The target is myosin heavy chain from Clupeocephala, possibly a single domain of it.

Target sequence: KELTYQVEHYIITKHDGIKNIYKEKILNQEQSFQTEEDKKNVNRLQDLVDKLQLKVKAYKRQAEEAEEQANTHLSRYRKVQHEMEEAQERADIAESQVNKLRAKSRDAGKGKESAE

Starting minibinder sequence: SEEREKKQKEIDEDIEEVEELDEEVDEMIEAIKGAGGASAEEKVAMVLKLAEKLEELFAALEKLMARF

Predicted complex (target, then binder):
């Protein structure tokens, strides 16, 4: 879960870097265009960068959904763990009460034997 | 020129690599979307694998942009 968040942040940061590199390349290329082949190559690159943006958006949605599901499971796990701890505490209290009753019964029986 | 033809060939090769990785990413995204019955752990694992493939795509795109 925490790893998924860290990876998502890394991917988004890398994507921002890609966009910045692309903007720099397009600006420099526009100033130095010399052939129609150069224009075609830039258009091809633009298409690939646009497709990349769609992939990153899809990745972000899937990562956020997975994180939400994992957070829900972690919350459920913590709740179950707490309930188990409460049940153990109740069991310990009951055991202590039973032990007190057993000791009382033994003392009462012992007292009866001694009185005789 | 020979230099320009070599550069264009390298650009074409790098574009093919990016397109192949883009298709692989698409397949992984669709696999995750179709995994509605998967556990949270399974989805996280699939998402982490998708991130690894995206990293490959980023590297290929950076290599392509270096040609420009």

All structures and binding effects described here are predicted by computation, not measured in a laboratory.

What does K43P/E55S do to the starting binder? Predicted affinity is about unchanged, and the start remains the working design. In the binder's second helix, K43 forms a salt bridge with target E65, whereas proline rests against target A66. Serine at 55 loses glutamate's hydrogen bond to target Y10 and only grazes the ring. Neither polar link seems essential.

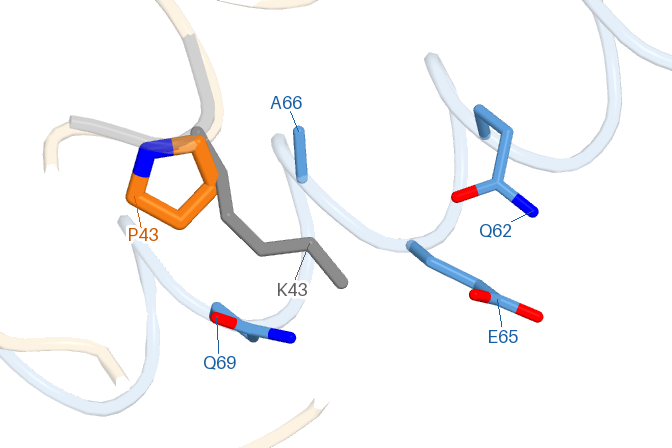
K43P near target E65 and A66, with the old side chain in gray, the new one in orange and target residues in blue. In every panel, a dashed line is a polar contact in that particular model; a bond that most other predictions lack is treated as absent in the text.

How does F58Q/M65D fare? Predicted binding is far weaker, and the pair is dropped. In the second helix, F58 lies among target I11, K14, H15, I18, L52 and V56, while M65 meets target I18, I21, Y22 and L45. The new design cannot be placed reliably, probably because polar side chains are costly to bury against such a greasy surface.

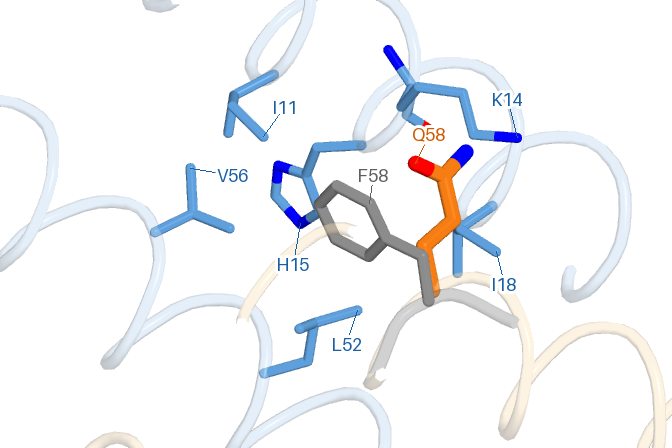
F58Q, laid onto the earlier design's pose, near target I11, I18, L52 and V56.

What follows from V47I/M65I? Predicted affinity rises, and this becomes the working design. I47, in the second helix, keeps valine's contacts with target Q62 and A63 but leaves Y59. I65 trades target I18 for K25, while binder L61 gains target L52 and binder F68 gains target I26 and F33. The hydrophobic face may fit more closely, though neither replacement can be credited alone.

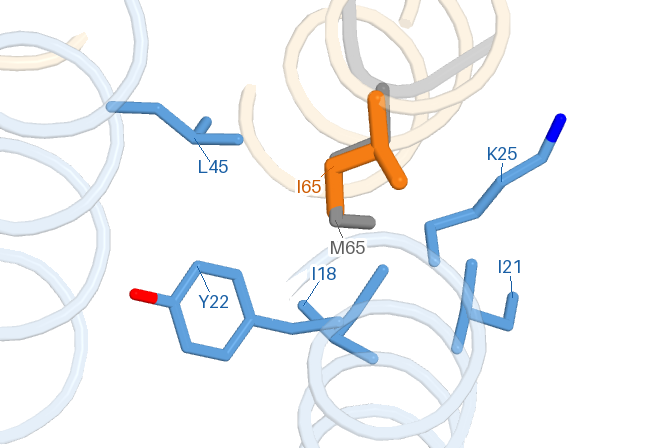
M65I among target I21, Y22, K25 and L45.

What is the effect of D22T/L54V? The pair is expected to reduce affinity sharply and is not kept. D22, in the first helix, forms a salt bridge with target K55, and L54, in the second, touches target I11 and Y59. No dependable complex emerges to inspect, but threonine lacks the charge, valine has less reach, and both suit helices rather poorly.

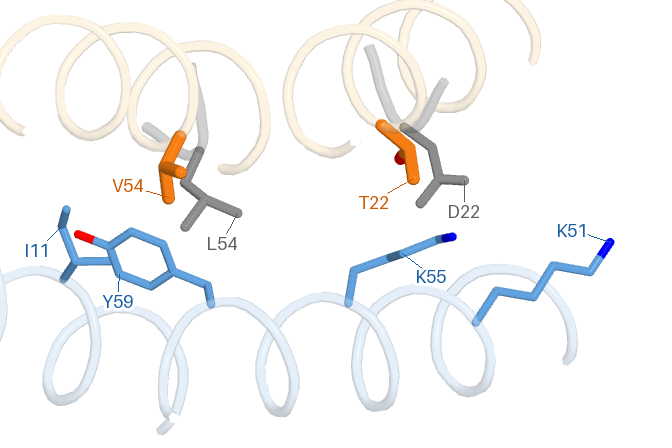
D22T/L54V with target I11, K55 and Y59.

How does I65L/F68L compare with the working design? It is far inferior by the score and is set aside. L65 retains most of isoleucine's neighbors. At the binder's C-terminal tip, however, F68 reaches target I26, F33, N41, V42 and L45, and leucine holds only L45 of these. New backbone hydrogen bonds to target K25 and Q29 apparently cannot make up for the missing ring.

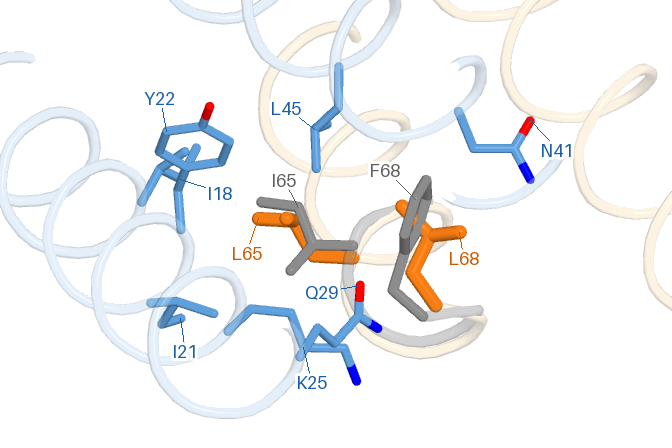
I65L/F68L near target Y22, K25, Q29 and L45.

What happens with E62L/F68R? Predicted affinity falls steeply, so the working design stands. E62, in the second helix, lies against target I18, which leucine might be expected to suit. Arginine, though, brings a charge to where F68 meets target F33, V42 and L45. That is the likelier problem, but with no trustworthy placement of the binder it remains an inference.

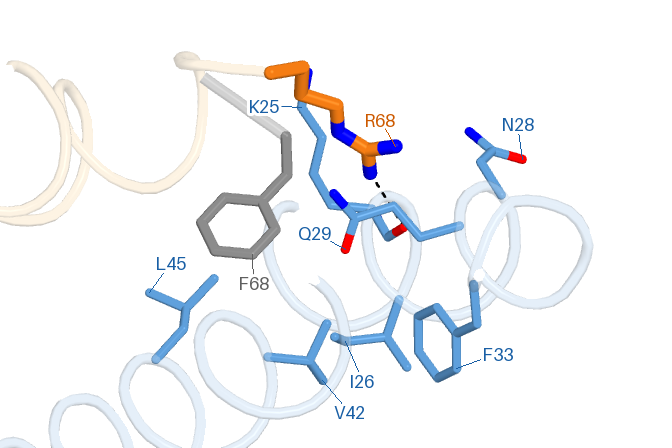
F68R near target F33, V42 and L45.

Where does D26Y/E55R leave the binder? Predicted binding is weaker, and the pair is rejected. Y26, in the first helix, still touches target K55 but cannot form aspartate's salt bridge. R55 stays against target Y10 without the hydrogen bond. Since K43P/E55S loses that bond harmlessly, the cost may come from removing negative charge near the target's lysines, or from binder F58 losing target I18.

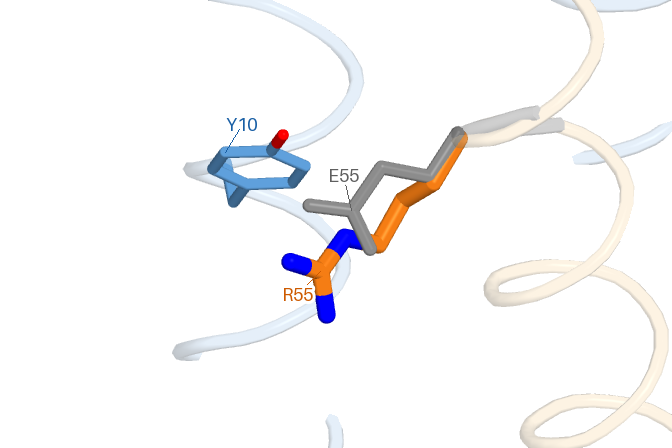
E55R beside target Y10.

What does E2P/D22M bring? It is predicted to be beneficial and becomes the working design. Position 2, at the start of the first helix, has no lasting target contact with either residue. M22 exchanges the salt bridge to target K55 for contact with target L48, K51, L52 and K55. Its long, nonpolar side chain suits leucines and lysine stems and probably explains the gain, although proline could contribute indirectly.

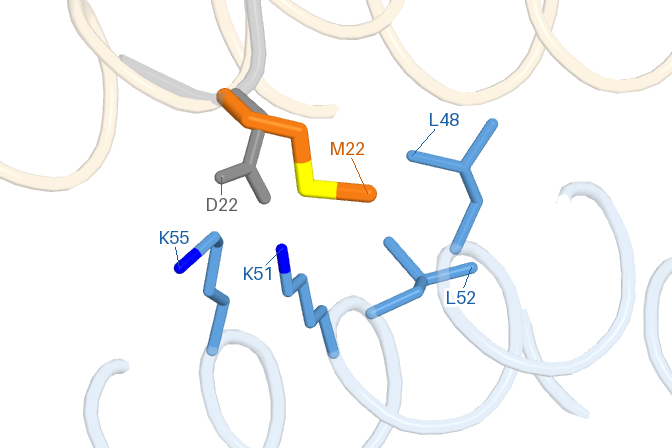
D22M among target L48, K51, L52 and K55.

How does Q8N/S39P affect binding? The pair is predicted to be neutral and is not adopted. In the first helix, the shorter N8 preserves the hydrogen bond to target N41 but no longer reaches target E37. In the connecting loop, S39 only brushes target Q69, and proline makes no steady contact. These edges seem forgiving, even with binder R4's hydrogen bond to target T35 gone.

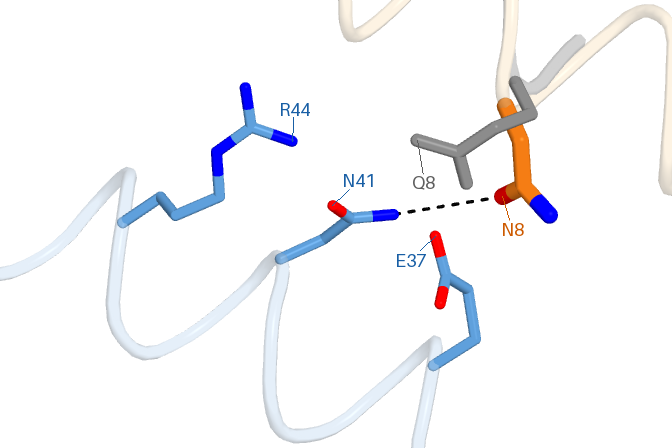
Q8N near target E37 and N41.

What comes of I47M/A51S? Predicted affinity falls, and the working design stays. M47 adds target Y59 to the Q62 and A63 that isoleucine touches. A turn further along, S51 keeps target I11 and hydrogen-bonds to Y59, against which alanine simply rests. A hydroxyl may be unwelcome in this nonpolar spot, and binder A40 also parts from target Q69 and A70.

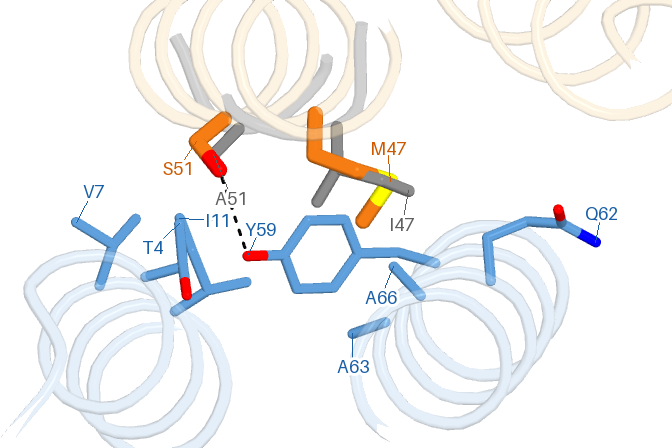
I47M/A51S with target I11, Y59, Q62 and A63.

How does L61H/F68V perform? Predicted binding is much weaker, and neither replacement is retained. L61, in the second helix, spans target I18 and L52, whereas histidine gives up I18 and hydrogen-bonds to the backbone of target L48. The small V68 loses target F33, V42 and the side-chain contact with K25. Both replacements shrink hydrophobic coverage, which new hydrogen bonds seem unable to restore.

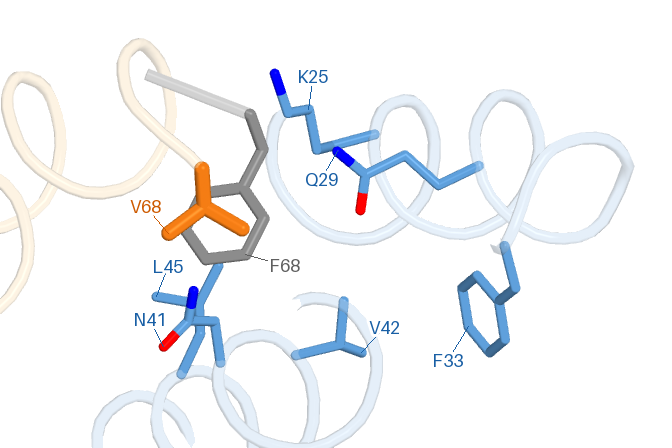
F68V near target F33, N41, V42 and L45.

What about F58L/F68Y? This design is markedly inferior by the score and is discarded. L58 remains hydrophobic but misses target H15 and V56, both within phenylalanine's reach. Y68 gains a hydrogen bond to the backbone of target N41 while losing target K25 and F33. Even conservative replacements may underfill or disturb the sites these rings occupy.

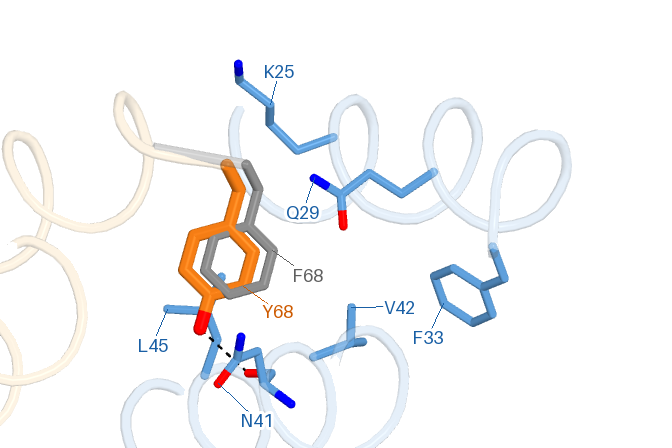
F68Y near target K25, F33, N41 and L45.

What results from I32R/L64P? It is expected to reduce affinity greatly and goes no further. R32, in the first helix, touches target Q62 as isoleucine does, and P64 touches target L45 as leucine does. These contacts explain little. Proline lacks the backbone hydrogen that a helix needs, so it may distort the stretch carrying binder L61, I65 and F68, and L61 does lose target I18.

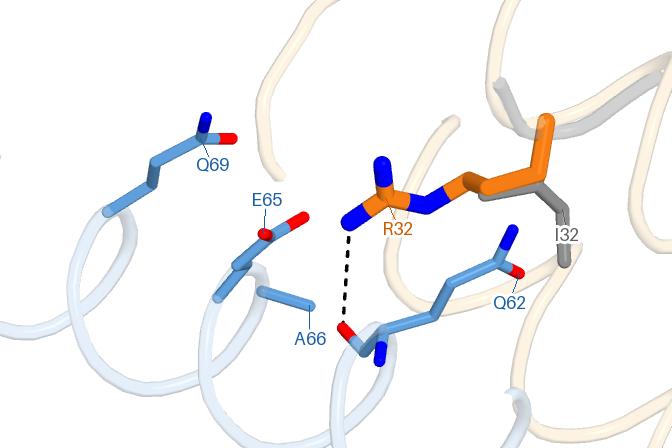
I32R near target Q62 and E65.

How does D26F/L61N turn out? Predicted affinity falls a long way, leaving the working design in place. F26 leans on target K55 instead of forming a salt bridge. N61 keeps target I18 and hydrogen-bonds to target Y22, but abandons L52. As with histidine, a polar residue at 61 probably suits this hydrophobic patch poorly, though the lost salt bridge may share the blame.

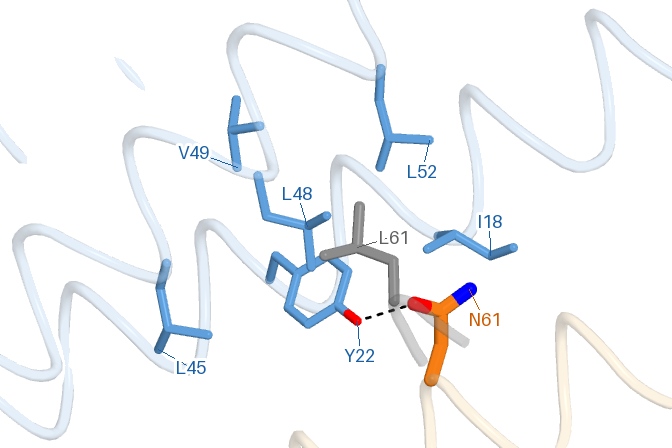
L61N among target I18, Y22 and L52.

What does V44Y/L64I change? Predicted binding is about the same, and the pair is not carried forward. Early in the second helix, V44 hardly reaches the target, while tyrosine touches target K1, T4 and A66 and hydrogen-bonds to E67. I64 has only glancing contact with target L45, which leucine meets fully. Gain and loss may cancel, or both positions may matter little.

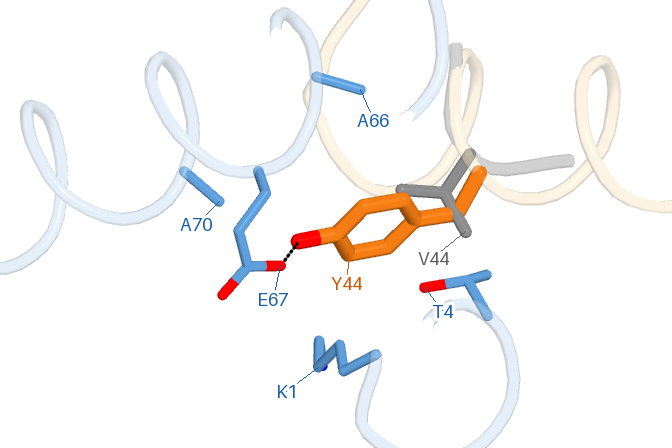
V44Y near target K1, T4, A66 and E67.

How does V25Y/L61F compare? It is predicted to be deleterious and is dropped. Y25, in the first helix, keeps valine's contact with target K55 and adds backbone-directed hydrogen bonds to target K55 and Y59. F61 adds target L48 and V49 to I18 and L52. The richer contacts do not explain the decline, although the larger rings might crowd the interface.

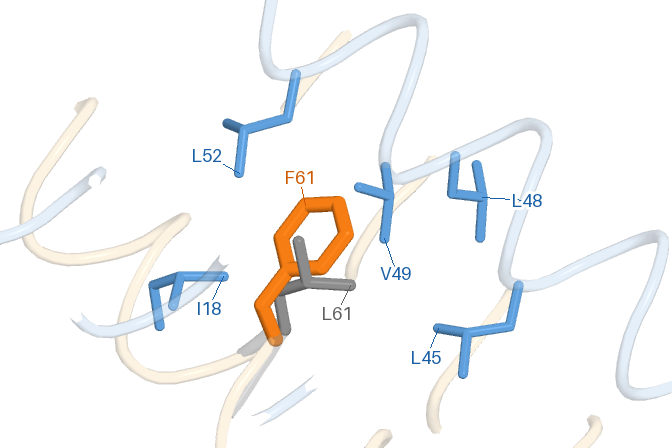
L61F among target I18, L48, V49 and L52.

What is the outcome of A40M/F68Y? Predicted affinity falls, so the working design is unchanged. M40, opening the second helix, touches target Q69 and A70 just as alanine does. Y68 keeps phenylalanine's neighbors and hydrogen-bonds to the backbone of target N41, so the contacts show no clear cause. The fall is smaller than with F58L/F68Y, suggesting that F58L accounts for part of that loss.

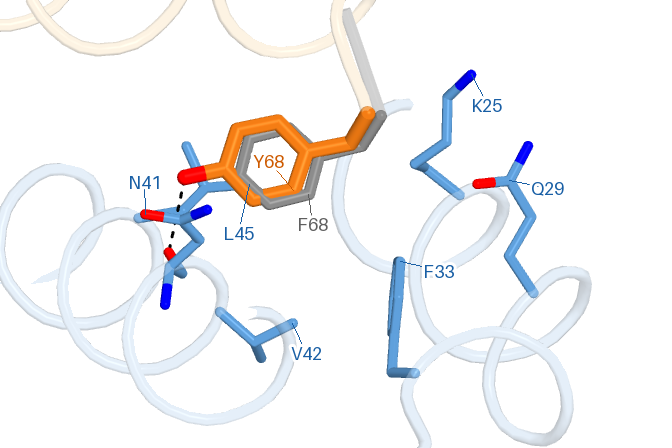
F68Y with target K25, F33, N41, V42 and L45.

What happens with L61M/I65A? The design is about equal by the score and is not adopted. A65 retains only target Y22, giving up I21, K25 and L45. M61 keeps target I18 and L52 and extends to Y22, L48 and V49. Flexible methionine may offset the smaller residue a turn away, so alanine cannot be assumed harmless alone.

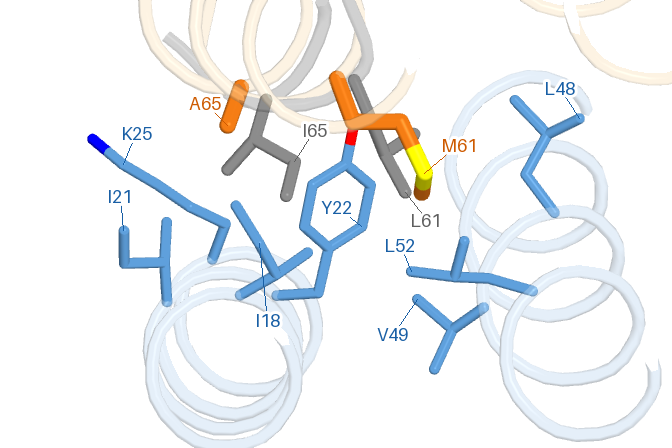
L61M/I65A near target I18, Y22, V49 and L52.

The best design overall carries E2P/D22M/V47I/M65I. It is superior to the start by the score, and its interface is predicted with confidence.

Final sequence: SPEREKKQKEIDEDIEEVEELMEEVDEMIEAIKGAGGASAEEKVAMILKLAEKLEELFAALEKLIARF

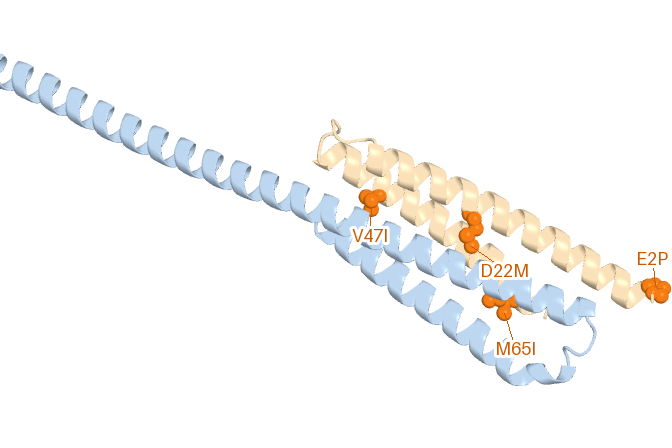
The whole final complex, with the target in pale blue, the binder in pale orange and the side chains that differ from the start as orange spheres.

For this target, the predictions favor a continuous hydrophobic face on the binder's second helix, though paired replacements leave each position's share uncertain. Phenylalanine is preferred at 58, against target I11, I18, L52 and V56, and at 68, against target F33, V42 and L45. Every design that replaces either ring has weaker predicted binding. Around them, the favored binder residues are isoleucine at 47 and 65, alanine at 51, leucine at 54, and leucine or perhaps methionine at 61.

On the first helix, the predictions favor methionine at 22, across target L48, K51, L52 and K55, with aspartate at 26 to pair with K55. Binder positions 8, 39, 43 and 44 appear more tolerant. They argue against polar or charged side chains at 58, 61, 65 and 68, proline late in the second helix, and trading hydrophobic coverage for extra hydrogen bonds.